Client: My target is the putative N-acetyltransferase YjaB from Pseudomonadota: MIREYKTEDTDALIAIWDNAEPLAHPFLSDDVRNQVRRDTANIYLPNAETWVLENEGAPVGFIAMIGTEIGGLFLAPSEQGKGMGRKMVDHIVAIKGPLTVEVFKDNKIGLPFYERYGFVIIGEGVFDASGDETFKMAMPAS

My starting antibody Fv, numbered sequentially along each chain, is: VH: EVQLQQSGPELEKPGASVKISCMASGYTFTNYAMNWVKQSNGKSLEWIGNINAGNGNARYNQKFKDKATLTVDKSSSTAYMQLKSLTSEDSAVYYCARKHALILSGRGFKYWGQGTSVTVSS VL: DIVMTQSPATLSVTPGDRVSLSCRASQSLFGEPHWYQQKSHESPRLLIKYKDDSGIPSRFSGSGSGSDFTLSINSVEPEDVGVYYCQNTDVYPYTFGSGTKLEIK

This is the structural model for those sequences.
């Protein structure tokens, strides 16, 4: 079940983030990662349009949007490989239409996922805090 | 509360150098890049560059690469911009600015210093 | 470099008017531009609001995609006088538009 974020979800979603983020972004320093963690909890989740994936009444993933840009897509490791990431993106596409996402070039989990979903690389960027390079990806217009 | 406090106005002669400071408080200085912006004639805004406060690596708008030098002092949480070989075209207000957050939704410059006026006169 | 073209250069309005400020990028942007309001003798103020950002009046809204973007003010107030800038934050350099000056008649 996919539902809207509630403030009481924050701790559960940060736990999901804690388990998933280091696997996707092992190249980030601990200092930068800790600040991203604080920003996610205190700024991003409360202010983004965030949707929560539940399994048996418990949060197991989330997708956080700013406009039509995916700001974060995280899934508990136990829920990976079951098509749940695609289900969350499908939900947002049904609401907002074509989406964009910025993905670290070295993210060996996220980049293949977005490519298989149908996002194409349309540009490059840099994460200012670390200097790590990114791809800017978009769905083709329907 | 995030605050960026810049050094005071500068009056300089052509050919001189000036160093503007931006003292940060209310956040972990080393986790963010500091951006610098020039405002000419009270209207035109130009991004000069930014500097990663953690490792000191700077990126420059190519237009300013030979004009500006960005540095940081981690111990005082202060960013600096030096402008060299001043001309009348360098007369402007200069701002330091920080993005709202580290990731995606925080790309806008939420926090600005009060600005430092530089006047270059003959 | 991405050129951000704003129009009109000056917009004279009456309080209560609905206005739209245009920003066009020289190439399609990946994300949305950021908008700033600058009042006389002040630093620019970021106008892009998040869902719960209480610092930005609800009368301001951004829209558009690709290369054409709009900042809308659905009922102008006298305090909205100032210059409005859009900014590319997709790629370096982070270019700004030339600004639209909003005036009250």
């Amino acid at each position: 079940m996919i539902r809207e974020y509630k403030t009481e979800d924050t701790d559960a979603l940060i736990a999901i983030w804690d388990n998933a983020e280091p696997l996707a972004h092992p190249f980030l320093s601990d200092d930068v990662r800790n600040q991203v963690r604080r920003d996610t909890a205190n700024i991003y989740l409360p202010n983004a349009e965030t949707w929560v994936l539940e399994n048996e009444g418990a949060p197991v993933g989330f997708i956080a949007m700013i406009g039509t840009e995916i700001g974060g897509l995280f899934l508990a490791p136990s829920e990976q490989g079951k098509g749940m990431g695609r289900k969350m993106v499908d939900h947002i596409v049904a609401i907002k239409g074509p989406l964009t996402v910025e993905v670290f070039k070295d993210n060996k989990i996220g980049l293949p996922f977005y490519e298989r979903y149908g996002f194409v690389i349309i540009g490059e960027g840099v994460f200012d805090a670390s200097g790590d390079e990114t791809f800017k990806m978009a769905m083709p217009a329907s | 509360e995030v605050q960026l406090q810049q050094s005071g106005p500068e009056l300089e002669k052509p050919g001189a150098s000036v160093k503007i400071s931006c003292m940060a408080s209310g956040y972990t200085f080393t986790n963010y890049a500091m951006n610098w912006v020039k405002q000419s004639n009270g209207k035109s805004l130009e991004w000069i560059g930014n500097i990663n406060a953690g490792n000191g690596n700077a990126r420059y708008n190519q237009k300013f690469k030979d004009k500006a030098t960005l540095t940081v002092d981690k111990s005082s949480s202060t960013a600096y911009m030096q402008l060299k070989s001043l001309t009348s075209e360098d007369s402007a207000v200069y701002y330091c600015a920080r993005k709202h957050a580290l990731i995606l939704s925080g790309r806008g410059f939420k926090y600005w210093g009060q600005g430092t006026s530089v006047t270059v006169s003959s | 470099d991405i050129v951000m073209t704003q129009s009109p250069a000056t917009l004279s309005v009456t309080p209560g008017d609905r206005v739209s400020l245009s920003c066009r990028a020289s190439q399609s942007l990946f994300g949305e531009p950021h908008w700033y309001q600058q009042k006389s003798h002040e630093s620019p103020r970021l106008l892009i609001k998040y869902k719960d950002d209480s610092g930005i009046p609800s009368r301001f809204s951004g829209s558009g995609s690709g290369s054409d973007f709009t900042l809308s003010i659905n009922s102008v107030e006298p305090e909205d006088v100032g210059v409005y800038y859009c900014q590319n934050t997709d790629v370096y350099p982070y270019t700004f538009g030339s600004g639209t000056k909003l005036e009250i008649k």

Where does it sit?

Consultant: Across the target's helical stretch from Asp31 to Asn47, strands bearing Glu69, Glu102 and Lys136, and the loop around Asp128. All structures and binding outcomes here are computed, not measured.

Client: Is the mutant with phenylalanine in place of heavy Asn31 going to bind worse?

Consultant: No, about equally, by prediction. The ring in CDR-H1 rests on target Asp31, Val32 and Gln35, which asparagine only grazes. Heavy Lys99 and Arg107 each lose a salt bridge, perhaps cancelling the gain. The start remains the running best.

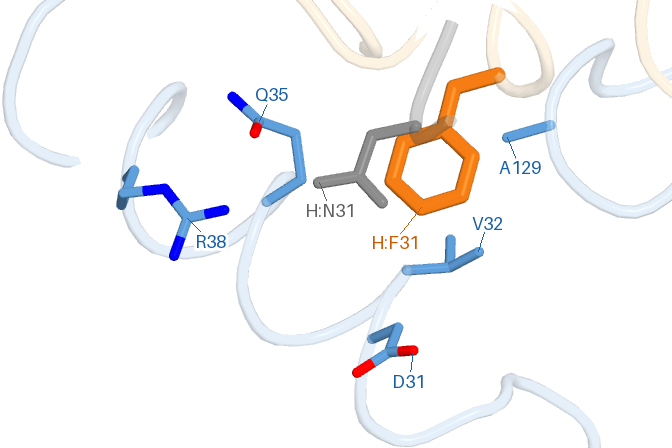
Phenylalanine in place of heavy Asn31 near target Asp31, Val32 and Gln35, with the old side chain gray, the new orange and the target blue. Dashes in these pictures mark polar contacts in a single prediction; a bond that most other predictions lack is treated as absent in the text.

Client: Are asparagine in place of light Phe30 and phenylalanine in place of light Tyr94 favourable?

Consultant: They are predicted to be neutral and are not kept. Light Phe30 covers target Thr100, Val101, Glu102, Ile122 and Lys136; asparagine instead hydrogen-bonds to Glu69 and Thr100, apparently a fair exchange. Position 94 contributes little either way.

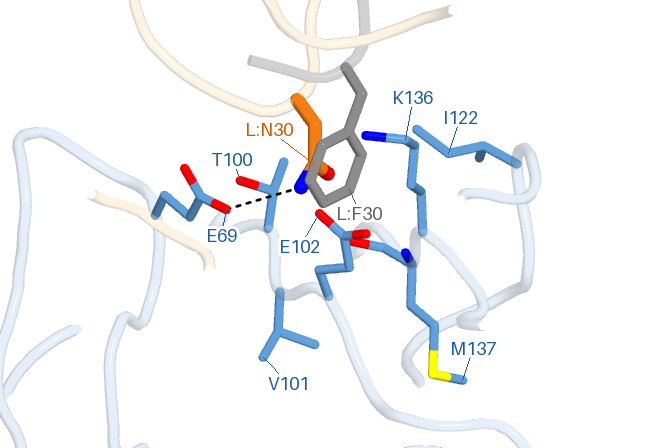
Asparagine in place of light Phe30, near target Glu69, Thr100 and Ile122.

Client: How does it bind with phenylalanine in place of heavy Tyr32, isoleucine in place of heavy Leu102, tyrosine in place of light Asp90 and phenylalanine in place of light Tyr94?

Consultant: Probably about as well as before, so the start stays. Heavy 32 loses hydrogen bonds to target Gln35 and Asp39, but isoleucine preserves leucine's contacts. Light 90 still bonds to target Lys136 through its backbone, which may explain that tolerance.

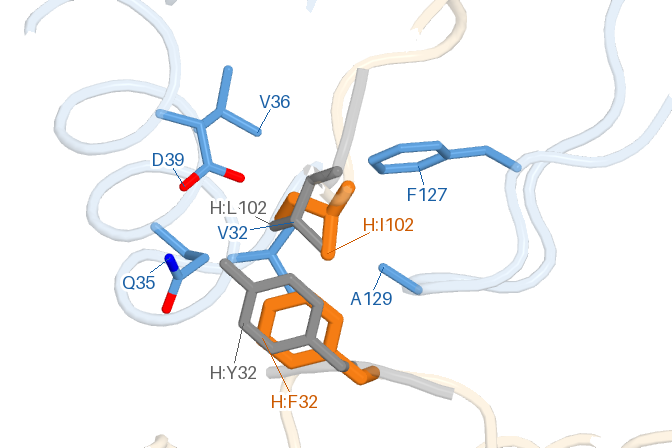
Isoleucine in place of heavy Leu102 and phenylalanine in place of heavy Tyr32, near target Gln35, Asp39 and Phe127.

Client: Does binding worsen with threonine in place of heavy Ala53, alanine in place of heavy Ser105, aspartate in place of heavy Lys110 and serine in place of light Val91?

Consultant: Yes, it is predicted to be far worse, with no reliable placement on the target. The original residues make little or no contact, so the contacts don't explain it.

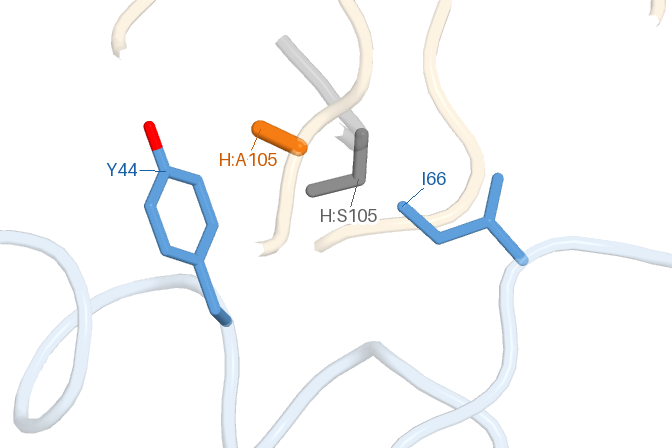
Alanine in place of heavy Ser105, near target Tyr44 and Ile66.

Client: Is tyrosine in place of heavy Leu104, with lysine in place of light Phe30, a favourable change?

Consultant: No, strongly unfavourable in the prediction, and the binder's position becomes uncertain. Both original residues lie against target Glu102. Tyrosine may crowd that area, or nearby target Lys136 may repel lysine.

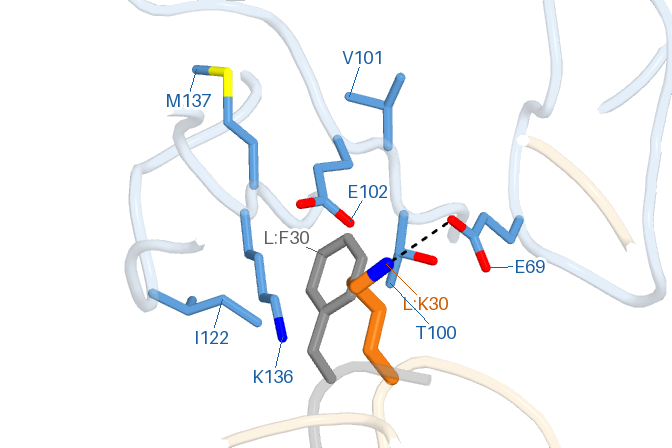
Lysine in place of light Phe30, near target Glu102 and Lys136.

Client: How does it bind with leucine in place of heavy Asn52 and arginine in place of heavy Lys99?

Consultant: Probably better, and this becomes the running best. In CDR-H2, leucine trades hydrogen bonds to the backbone of target Asp128 and Ala129 for packing against Asp128, while arginine keeps the salt bridge to it. The pair may fit that loop more snugly, though neither mutation is isolated.

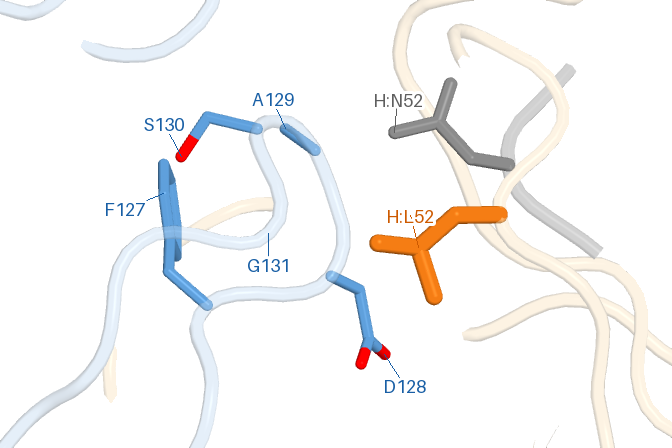
Leucine in place of heavy Asn52, near target Asp128 and Ala129.

Client: Will aspartate in place of light Lys51 make it bind worse?

Consultant: No, the prediction is about equal, and it is not kept. Its backbone hydrogen bond to target Asn47 disappears, but light Tyr50 gains one, perhaps compensating.

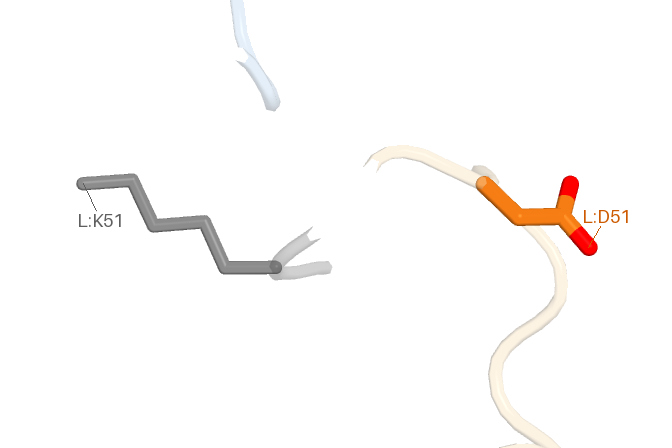
Aspartate in place of light Lys51, with the old binder laid onto the new pose and no target residue close enough to draw.

Client: Is it favourable to have glutamate in place of heavy Tyr32, lysine in place of heavy Leu52, leucine in place of light Phe30 and serine in place of light Tyr50?

Consultant: No, it is predicted to be far worse, without a dependable pose. The light-chain rings that cover target Thr100, Ile122, Ile43 and Asn47 are gone, and glutamate may be repelled by target Asp39 and Asp128. No single mutation can be blamed.

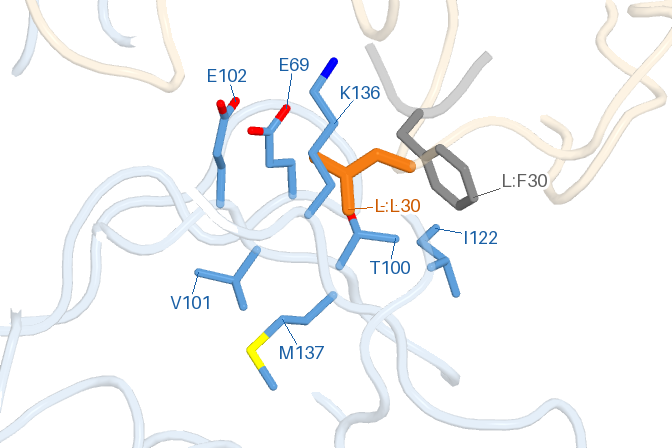
Leucine in place of light Phe30, near target Thr100 and Ile122.

Client: After putting proline in place of heavy Ser105, how well does it bind?

Consultant: Probably better, making this the running best. Serine in CDR-H3 meets only target Ile66, whereas proline also reaches Ile43 and Tyr44. Its nonpolar ring likely suits this hydrophobic patch and may stiffen the loop.

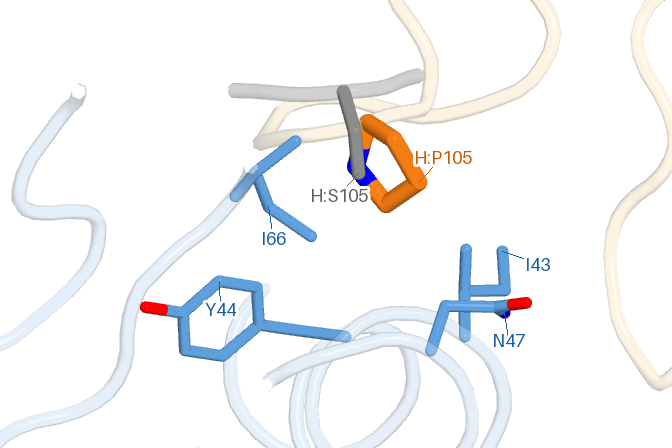
Proline in place of heavy Ser105, near target Ile43, Tyr44 and Ile66.

Client: Does binding suffer with alanine in place of heavy Leu102 and serine in place of light Tyr50?

Consultant: Yes, severely, by prediction. Alanine keeps the backbone hydrogen bond to target Asp39 but loses leucine's packing on Gln35, Phe127 and Ala129. Serine scarcely reaches target Asn47, where tyrosine rests. Lost bulk at either position could be responsible.

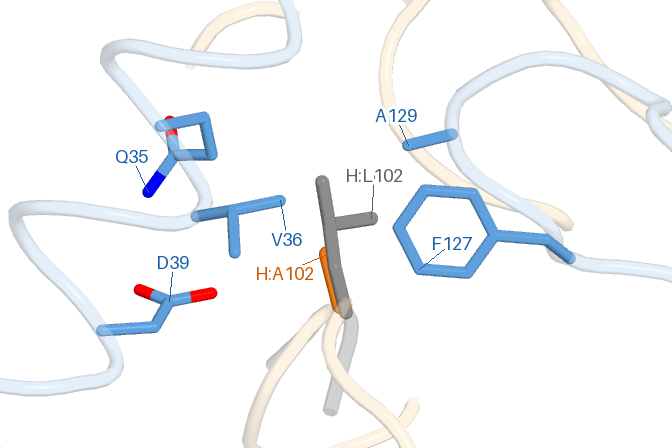
Alanine in place of heavy Leu102, near target Gln35, Phe127 and Ala129.

Client: Is it favourable to have phenylalanine in place of heavy Asn31, methionine in place of heavy Leu104, phenylalanine in place of heavy Gly106 and proline in place of light Glu32?

Consultant: Yes, it is predicted to be favourable and becomes the running best. Where glycine makes no steady contact, heavy Phe106 covers target Ile43, Tyr44, Asn47 and Ile66. Position 104 shifts from target Tyr44, Ile66 and Glu69 to Glu102, Phe104 and Phe127. Heavy Phe31, neutral alone earlier, now adds a backbone hydrogen bond to target Ala129, while light Pro32 stays clear. Broader hydrophobic burial probably helps, but the credit can't be divided.

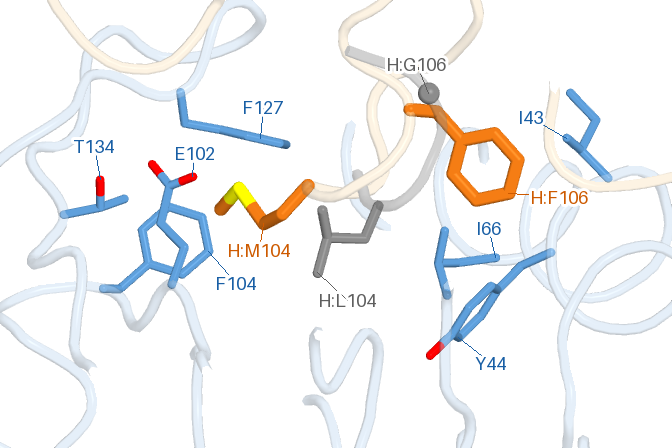
Methionine in place of heavy Leu104 and phenylalanine in place of heavy Gly106, near target Tyr44, Ile66 and Phe127, with the old binder laid onto the new pose.

Client: How does it bind with alanine in place of heavy Tyr32 and tryptophan in place of light Val91?

Consultant: Probably about as well, so neither is kept. Heavy Tyr32 is marginal by now. Tryptophan adds packing on target Ile122, Gly123 and Lys136, but lost contacts elsewhere, including heavy Phe31 with target Ala129, may offset it.

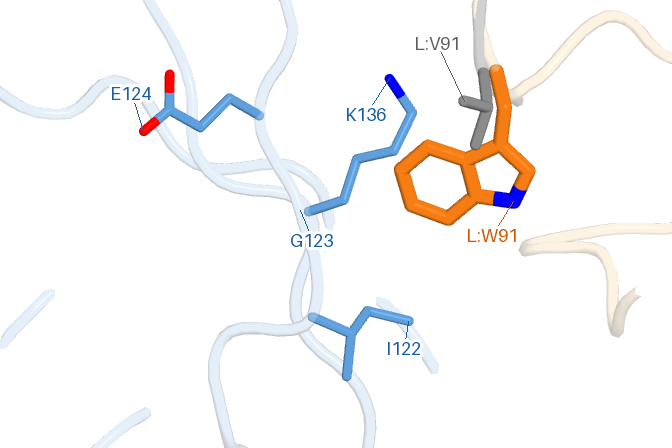
Tryptophan in place of light Val91, near target Ile122, Gly123 and Lys136.

Client: Will valine in place of heavy His100 and arginine in place of heavy Ile103 bind worse?

Consultant: Yes, worse in the prediction. Valine loses a faint contact with target Ile43. Arginine keeps target Tyr44, reaches Val36 and bonds to the Gly71 backbone, but gives up isoleucine's packing on Asp39 and Thr40. A partly buried charge may be costly here.

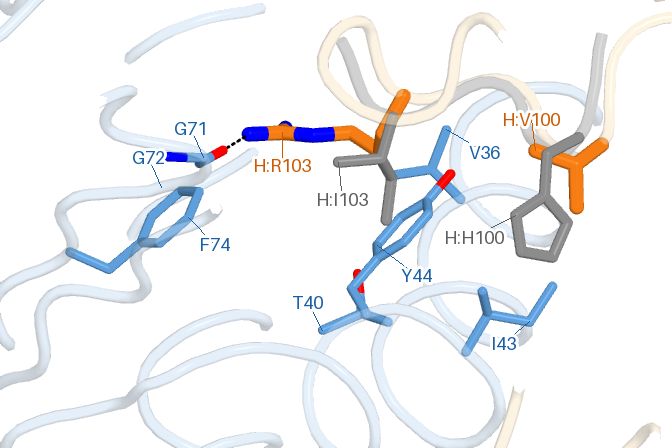
Arginine in place of heavy Ile103 and valine in place of heavy His100, near target Ile43, Tyr44 and Gly71.

Client: Is it favourable to have tyrosine in place of heavy Thr28, leucine in place of heavy Tyr32, aspartate in place of heavy Arg99 and tyrosine in place of light Phe30?

Consultant: No, predicted binding is far worse, and the pose is uncertain. The three heavy residues only brush the target, though aspartate could repel target Asp128. Light Phe30 lies among target residues including Thr100 and Ile122, where a hydroxyl might not fit.

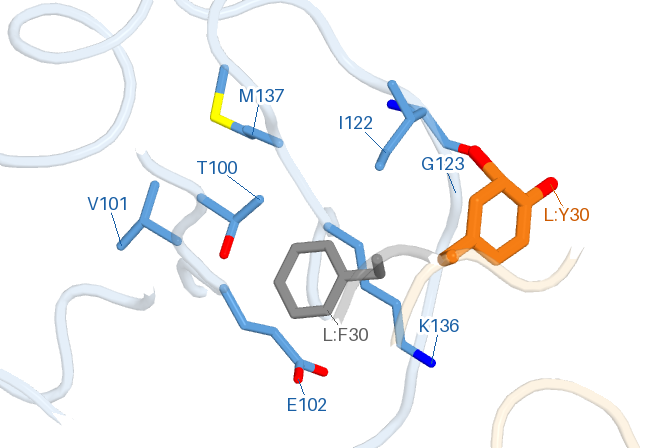
Tyrosine in place of light Phe30, near target Thr100, Ile122 and Lys136.

Client: Which design is best overall?

Consultant: The one with heavy Phe31, Leu52, Arg99, Met104, Pro105 and Phe106, plus light Pro32. It has a confidently modelled interface and is predicted to bind far better than the start: VH: EVQLQQSGPELEKPGASVKISCMASGYTFTFYAMNWVKQSNGKSLEWIGNILAGNGNARYNQKFKDKATLTVDKSSSTAYMQLKSLTSEDSAVYYCARRHALIMPFRGFKYWGQGTSVTVSS VL: DIVMTQSPATLSVTPGDRVSLSCRASQSLFGPPHWYQQKSHESPRLLIKYKDDSGIPSRFSGSGSGSDFTLSINSVEPEDVGVYYCQNTDVYPYTFGSGTKLEIK

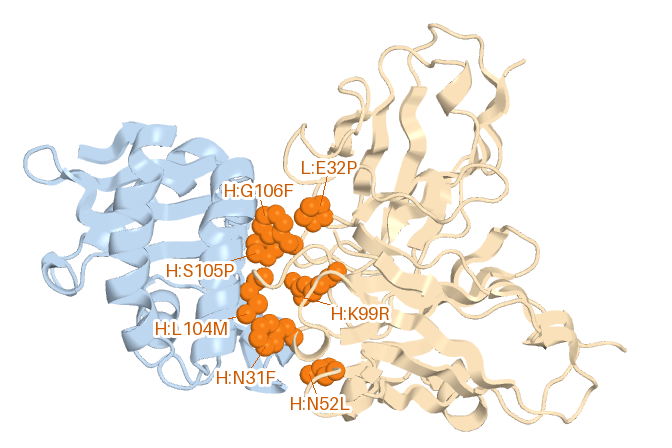
The final complex, target pale blue and binder pale orange, with side chains that differ from the start as orange spheres.

Client: What does this target want from a binder?

Consultant: The predictions favor a largely hydrophobic CDR-H3: leucine or isoleucine at heavy 102 and methionine at 104 against target Phe127, with heavy Ile103, Pro105 and Phe106 over the patch around target Tyr44 and Ile66. Positive heavy Arg107 pairs with target Glu69 and Glu102. Heavy Phe31 and Leu52 meet the target's Asp128 loop, while light Phe30 and Tyr50 cover its Ile122 and Asn47, though asparagine is tolerated at light 30.

The warnings all come from combined mutations. The predictions argue against shrinking heavy 102 and light 50 together, against arginine at heavy 103 or lysine at light 30, and against acidic residues near target Asp128.